# Substitutions in an antibody against a bacterial cupin

The target is a bacterial cupin type-2 domain-containing protein, and the binder is an antibody Fv.

Target sequence: MIITRWQAPIIPSKQQVLMILESEGMEPYEQILEPAKKVGDHRKPFAEVRVIISGEMIFNVSGNQFVLRPGDRVEIPGNTRFSYVAQGGEPCVTVCAQRAI

Starting design: VH: EVQLVQSGAEVKKPGESLKISCKGSGYNFIFYPLGWVRQMPGKGLEWMGIITPFWSITRYSPSFQGQVTISADKSITTAYLQWSSLKASDTAMYYCARPALSKYSKDMYWGQGTLVTVSS VL: DIVMTQTPLSSPVTLGQPASISCRSSQSLLTTKGDNKLSWLQQRPGQPPRLLIYKASNRYSGVPDRFSGSGAGTDFTLKISRVEAEDVGVYYCMQLKQLPHTFGGGTKVEIK

The two are predicted to dock like this:
């Protein structure tokens, strides 16, 4: 599991993130989580990338919690248990993509 | 407008290090991926890897993983390809390219190429 | 890795006659959105490559309409309806469906 924090003052647009993930050979899509929406522990057979566009997300992997903010990126290996919840009273808009194998 | 300008030709000996550059201009460098392509003399094109300067994330072709390092310096809008120890088989033309990957980035740009010659 | 196979390796053509280049992928290049992630590139002698066709059949801006791409899934074709002197060079297909991106072996088009 890899977390990459955005460190610059300019926050990327949804379209820029979609383009960048396509450049990595993925088929990205948008996901919007309503305020306080929780997605409980689950796993997927493929690796997954998530990038926060707006709002905040608490991300849980292997008993560790991470707050993800706009521009932050997480990569989750295949068959890894994770959960997440929208934080901060606003919808959490993310761009997601799955990577085969 | 958009330009990718590469560093000049290099003549090297086996075992030497080398870092070649690709300077992007006329666009916001950090928001676009930049790839490297090798073309050995008389041969076809080989994709080496790509950098997304936005997060400083690289992805390599398996054939080049561990053989080269791709990096970028965002402050001078420049990407790099580097070897710690050159081999004669590294003799080739090297291109940087901004790929056309989506409906929002349909344009493709190529650098002029950097010829690297590695011989005893 | 997706293997890209191009034929022929060399295509000598009489000026003004058509040329046809085939590209086959080891896996489907079709995305869930219905796009075929296949591009055609032209490399003239002494020049970097340039984009001709993207998404299998879409001609890039500024490319003459004598160039056309067709095909889907695993089988793709680039056609030049009337070969001109400036069309001499090597043509590559390239898949952008997944990493690593891969190229076909190239087809040299030359005037005989």

The site includes a target helix carrying Gln16, Met19, Ile20, Glu22, Ser23 and Glu24, the following loop through Pro28, and nearby residues such as Trp6, Pro12, Val51 and Arg73. Numbering is sequential along each chain. All structures and outcomes here are computed rather than measured, so real binding may differ.

## Step 1

Problem: What does light-chain His101Tyr do?

Solution: Predicted binding is essentially unchanged, and the parent sequence stays. In CDR-L3, histidine only grazes target Ser23, whereas tyrosine rests against it and hydrogen-bonds to its backbone. Heavy-chain Trp55 also reaches target Leu21, but these additions bring no clear benefit.

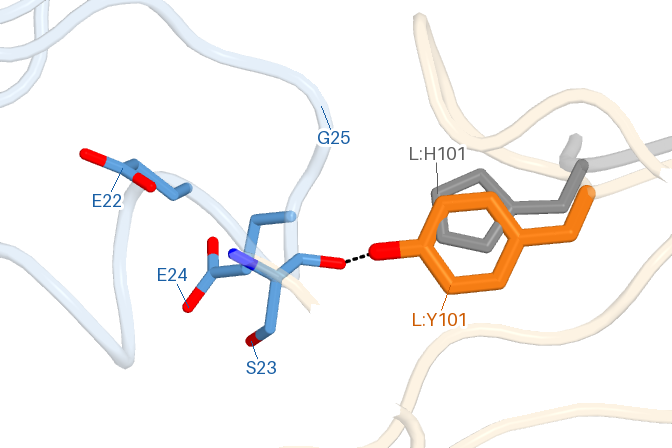
Light-chain His101Tyr, with the old side chain gray, the new one orange and target Glu22 to Gly25 blue. These views use one predicted model apiece and draw its polar contacts as dashes; only those that persist from model to model count as bonds in the text.

## Step 2

Problem: How does heavy-chain Pro99Leu fare?

Solution: It is predicted to strengthen binding and enters the parent sequence. Neither residue at this CDR-H3 position keeps contact with the target, so replacing the rigid proline may act through loop shape. Heavy-chain Thr52 gains a hydrogen bond to target Glu24 as heavy-chain Arg59 loses its salt bridge there. Heavy-chain Ala100 replaces its neighbour Leu101 against target Ser23, and heavy-chain Ile30 leaves target Trp6.

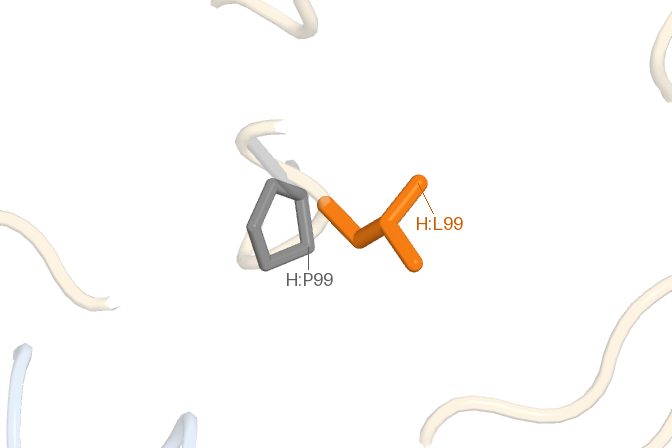
Heavy-chain Pro99Leu, with no target residue near enough to draw.

## Step 3

Problem: What follows from light-chain Lys33Arg?

Solution: Binding is expected to stay about level, so the parent sequence is retained. The CDR-L1 lysine brushes target Glu27 and Pro28. Arginine keeps the positive charge and hydrogen-bonds to the Pro28 backbone, with little apparent effect.

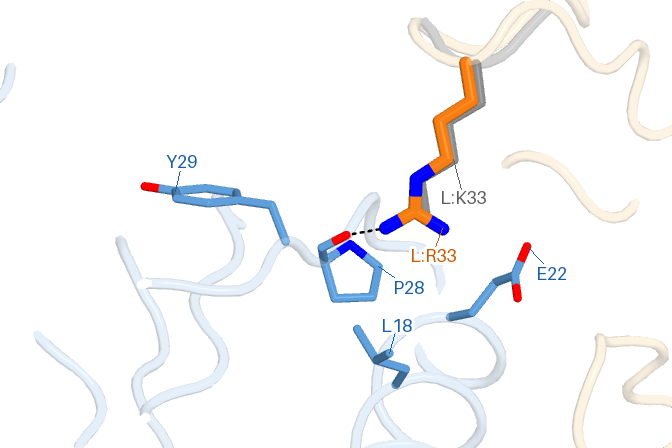
Light-chain Lys33Arg beside target Leu18, Glu22, Pro28 and Tyr29.

## Step 4

Problem: What is the effect of heavy-chain Pro33Met + light-chain Leu99Tyr?

Solution: The pair is predicted to weaken binding and is dropped. Methionine in CDR-H1 keeps proline's contact with target Ser23 and adds Glu24. In CDR-L3, however, leucine's packing against target Glu24 gives way to a tyrosine that merely skims Glu24 and Gly25. The larger side chains may fit this helix end poorly, though neither is tested alone.

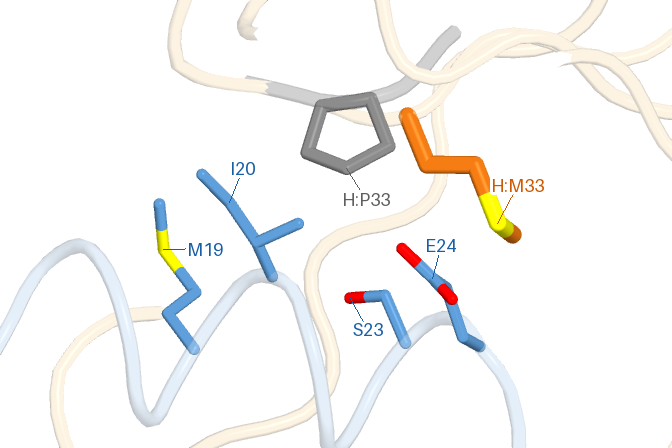
Heavy-chain Pro33Met beside target Met19, Ile20, Ser23 and Glu24.

## Step 5

Problem: What happens with heavy-chain Trp55Tyr + light-chain Lys97His?

Solution: Predicted binding is weaker, and the parent sequence stands. In CDR-H2, tyrosine preserves tryptophan's contacts with target Thr4 and Arg73 and its hydrogen bond to the Gly71 backbone, but loses Ile20 and Val51. Histidine in CDR-L3 gives up lysine's faint contact with target Gly25 and Glu27. Reduced hydrophobic cover by the smaller ring is a plausible, unproven cause.

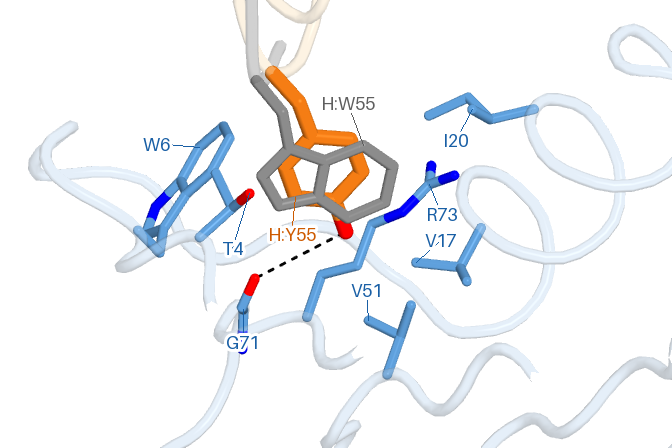
Heavy-chain Trp55Tyr among target Thr4, Ile20, Val51, Gly71 and Arg73.

## Step 6

Problem: How does heavy-chain Phe54Leu + Lys103Val compare with the parent sequence?

Solution: It is expected to bind about equally and is not adopted. Leucine in CDR-H2 retains target Trp6 and Pro12 but loses Ile20. In CDR-H3, valine's backbone hydrogen-bonds to target Glu22, which lysine hardly reaches. Heavy-chain Arg59 loses its salt bridge to target Glu75, so gains and losses may cancel.

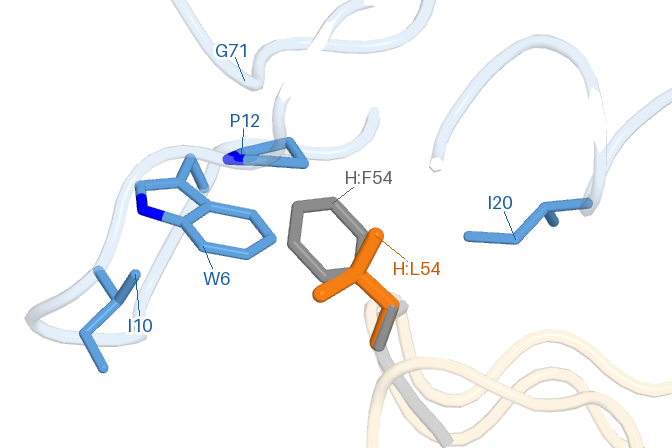
Heavy-chain Phe54Leu near target Trp6, Pro12 and Ile20.

## Step 7

Problem: What does heavy-chain Phe31Leu + light-chain His101Tyr do?

Solution: This combination is predicted to impair binding and is set aside. The CDR-H1 phenylalanine lies against target Pro12 and Gln16, while leucine keeps only Gln16. Tyrosine hydrogen-bonds to the backbone of target Glu22, Ser23 and Gly25. Since it is neutral in step 1, on an earlier parent sequence, the lost phenyl ring is the likelier cause.

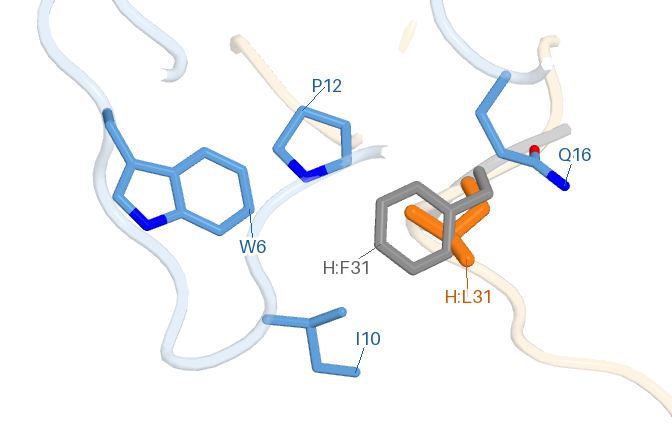
Heavy-chain Phe31Leu near target Trp6, Ile10, Pro12 and Gln16.

## Step 8

Problem: What comes of heavy-chain Lys106Val + light-chain His101Tyr?

Solution: The variant is expected to be a stronger binder and becomes the parent sequence. Tyrosine replaces histidine's glancing contact with hydrogen bonds to the backbone of target Ser23 and Gly25, and sits against Gly25. Glycine leaves its backbone accessible, which may suit the ring and hydroxyl. Neither residue at heavy-chain 106, in CDR-H3, steadily touches the target, but an indirect contribution is possible.

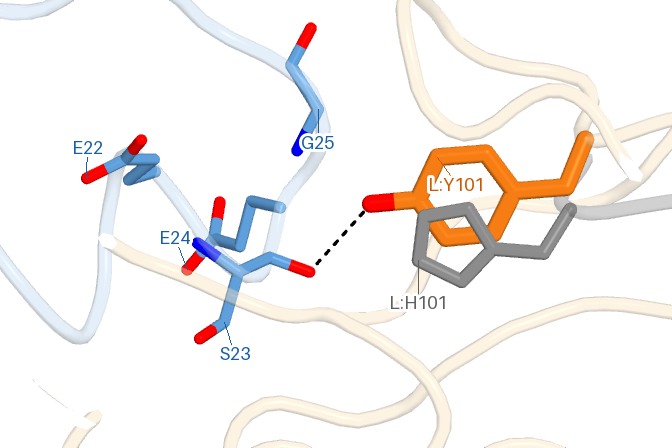
Light-chain His101Tyr beside target Glu22, Ser23, Glu24 and Gly25.

## Step 9

Problem: How does heavy-chain Ile30Leu fare?

Solution: Predicted binding hardly moves, and the parent sequence is kept. In that sequence, the CDR-H1 isoleucine lies against target Trp6. Leucine makes no lasting contact, suggesting that this interaction is dispensable.

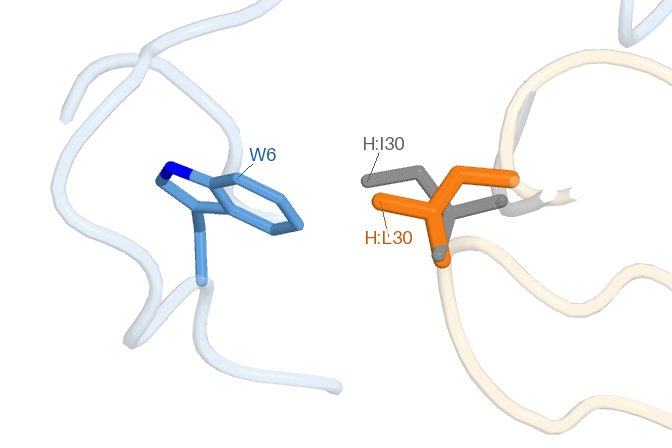
Heavy-chain Ile30Leu near target Trp6.

## Step 10

Problem: What happens with heavy-chain Phe54Arg + light-chain Lys97Arg?

Solution: The pair is predicted to weaken binding greatly and is discarded. Like phenylalanine, heavy-chain Arg54 contacts target Trp6, Pro12 and Ile20. Light-chain Arg97 turns a faint contact with target Glu27 into a salt bridge, and the light chain gains packing at the target's C-terminus. The contacts alone do not explain the decline, but burying a charge among nonpolar residues may be costly.

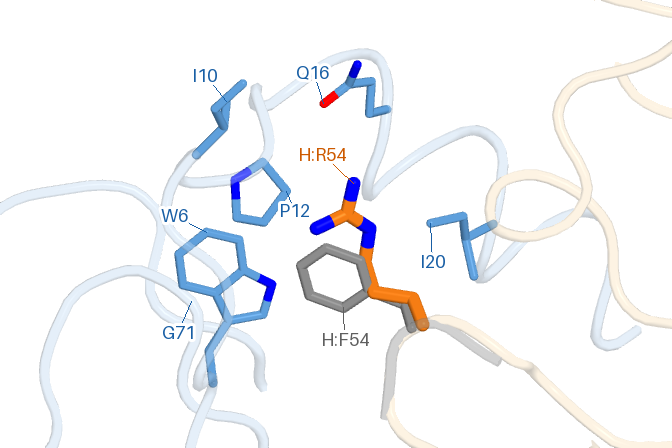
Heavy-chain Phe54Arg among target Trp6, Ile10, Pro12 and Ile20.

## Step 11

Problem: What is the effect of heavy-chain Tyr104His + light-chain Tyr101Gln?

Solution: Little change in binding is predicted, so the parent sequence remains. Histidine in CDR-H3 loses tyrosine's packing against target Gln15 and Met19. Glutamine gives up the hydrogen bonds to the backbone of target Ser23 and Gly25 and only brushes Ser23. The contacts do not explain why these losses are tolerated.

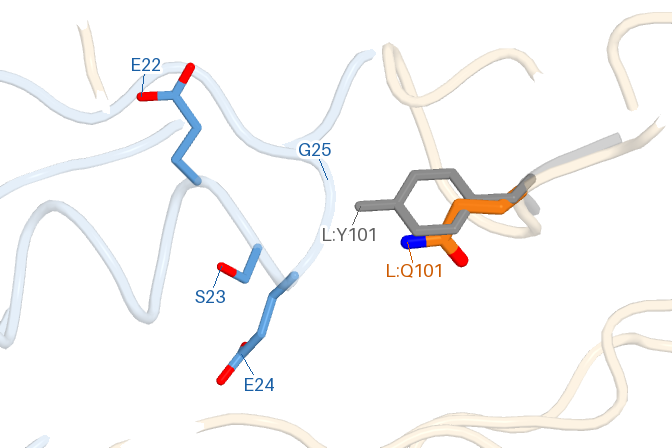
Light-chain Tyr101Gln beside target Glu22 to Gly25.

## Step 12

Problem: What follows from light-chain Thr32Tyr + Pro100Ile?

Solution: The result is expected to be a weaker binder and is not kept. The CDR-L1 threonine hydrogen-bonds to target Glu27 through both backbone and side chain, whereas tyrosine only grazes target Glu27 and Gln98. Isoleucine in CDR-L3 loses proline's marginal contact with target Ile101. The lost hydrogen bonds probably matter, although removing proline could also alter its loop.

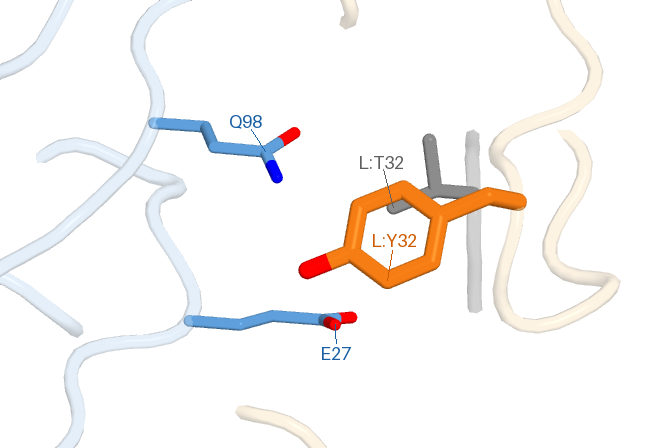
Light-chain Thr32Tyr near target Glu27 and Gln98, with the old binder laid onto the new pose.

## Step 13

Problem: What does heavy-chain Pro33Ser + Trp55Ile do?

Solution: Predicted binding is far weaker, and the parent sequence stays. Proline ordinarily meets target Ser23, while tryptophan spans target Thr4, Ile20, Val51 and Arg73 and bonds to the Gly71 backbone. The variant cannot be placed reliably, so its contacts are unknown. Isoleucine lacks the broad ring and hydrogen-bond donor, and serine may loosen CDR-H1; either could contribute.

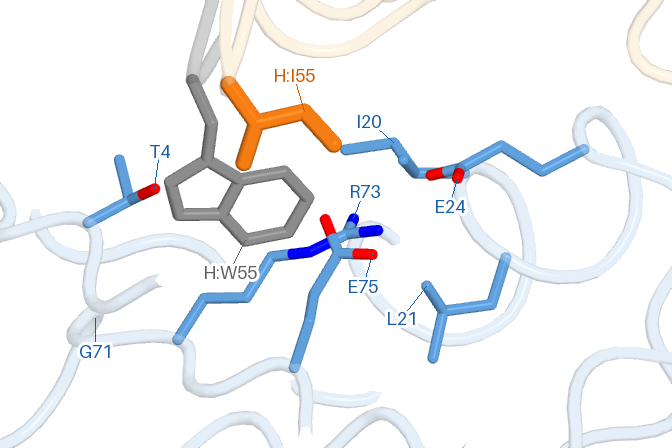
Heavy-chain Trp55Ile with target Thr4, Ile20, Gly71 and Arg73.

## Step 14

Problem: How does heavy-chain Thr52Arg + light-chain Lys97Asp fare?

Solution: It is predicted to impair binding and is dropped. Arginine in CDR-H2 replaces threonine's hydrogen bond to target Glu24 with a salt bridge, but approaches the positive target Arg73. Aspartate trades lysine's faint contacts for a salt bridge with target Arg99. The binder shifts: heavy-chain Phe31 changes partners, heavy-chain Tyr32 leaves target Met19, and heavy-chain Trp55 leaves target Thr4. Repulsion and displaced packing may outweigh the new charge pairs.

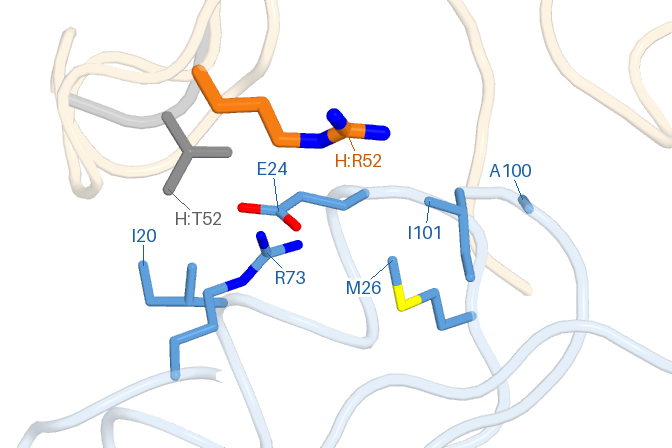
Heavy-chain Thr52Arg near target Ile20, Glu24, Met26 and Arg73.

## Step 15

Problem: What comes of heavy-chain Leu34Ile + light-chain Lys33Arg?

Solution: The pair is predicted to improve binding and is carried forward. Where lysine barely reaches target Pro28, arginine forms a salt bridge with target Glu22. Heavy-chain position 34, in CDR-H1, has no lasting target contact before or after. The bridge may help, but the same arginine is neutral in step 3, so the isoleucine or the step 8 substitutions may also matter.

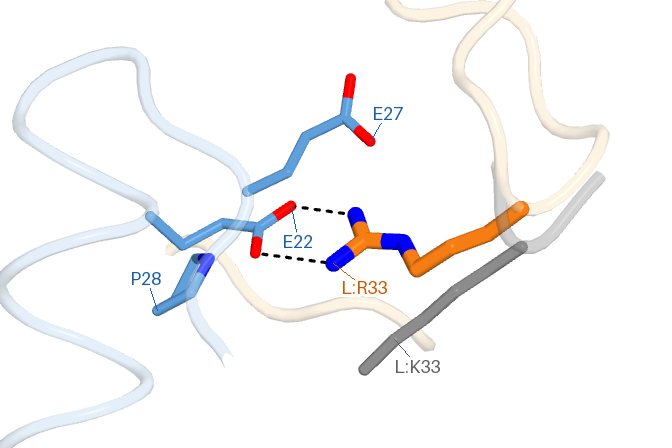
Light-chain Lys33Arg beside target Glu22, Glu27 and Pro28.

## The resulting design

The best design comes from step 15 and carries heavy-chain Leu34Ile + Pro99Leu + Lys106Val and light-chain Lys33Arg + His101Tyr. Its predicted binding is far stronger than the starting design's, and its interface is modelled with confidence.

Final design: VH: EVQLVQSGAEVKKPGESLKISCKGSGYNFIFYPIGWVRQMPGKGLEWMGIITPFWSITRYSPSFQGQVTISADKSITTAYLQWSSLKASDTAMYYCARLALSKYSVDMYWGQGTLVTVSS VL: DIVMTQTPLSSPVTLGQPASISCRSSQSLLTTRGDNKLSWLQQRPGQPPRLLIYKASNRYSGVPDRFSGSGAGTDFTLKISRVEAEDVGVYYCMQLKQLPYTFGGGTKVEIK

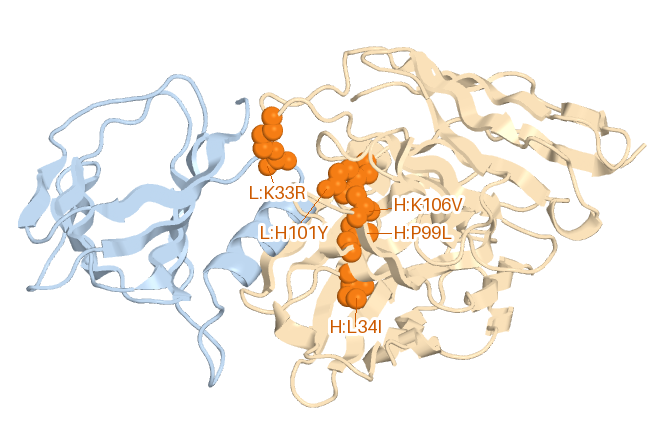
The whole final complex, with the target pale blue, the binder pale orange and the substituted side chains as orange spheres.

## What this target wants

The predictions favor hydrophobic heavy-chain residues over the target's nonpolar surface: Trp55 against target Ile20 and Val51, Phe31 against target Pro12, and phenylalanine or possibly leucine at 54 against target Trp6. Small hydrogen-bonding side chains appear to suit two target glutamates, with heavy-chain Thr52 at Glu24 and light-chain Thr32 at Glu27.

Around the helix end, the favored design keeps heavy-chain Pro33 and light-chain Leu99 for packing and pairs light-chain Arg33 and Lys37 with target Glu22. Light-chain Tyr101 bonds to the target backbone, though it appears replaceable. Positions without direct contact also count, as heavy-chain Leu99 shows.

The predictions disfavor shrinking heavy-chain Trp55 or Phe31, placing arginine at heavy-chain 54, and swapping either threonine for a bulky residue, even when salt bridges are gained. These cautions are inferences, because each rests on paired substitutions.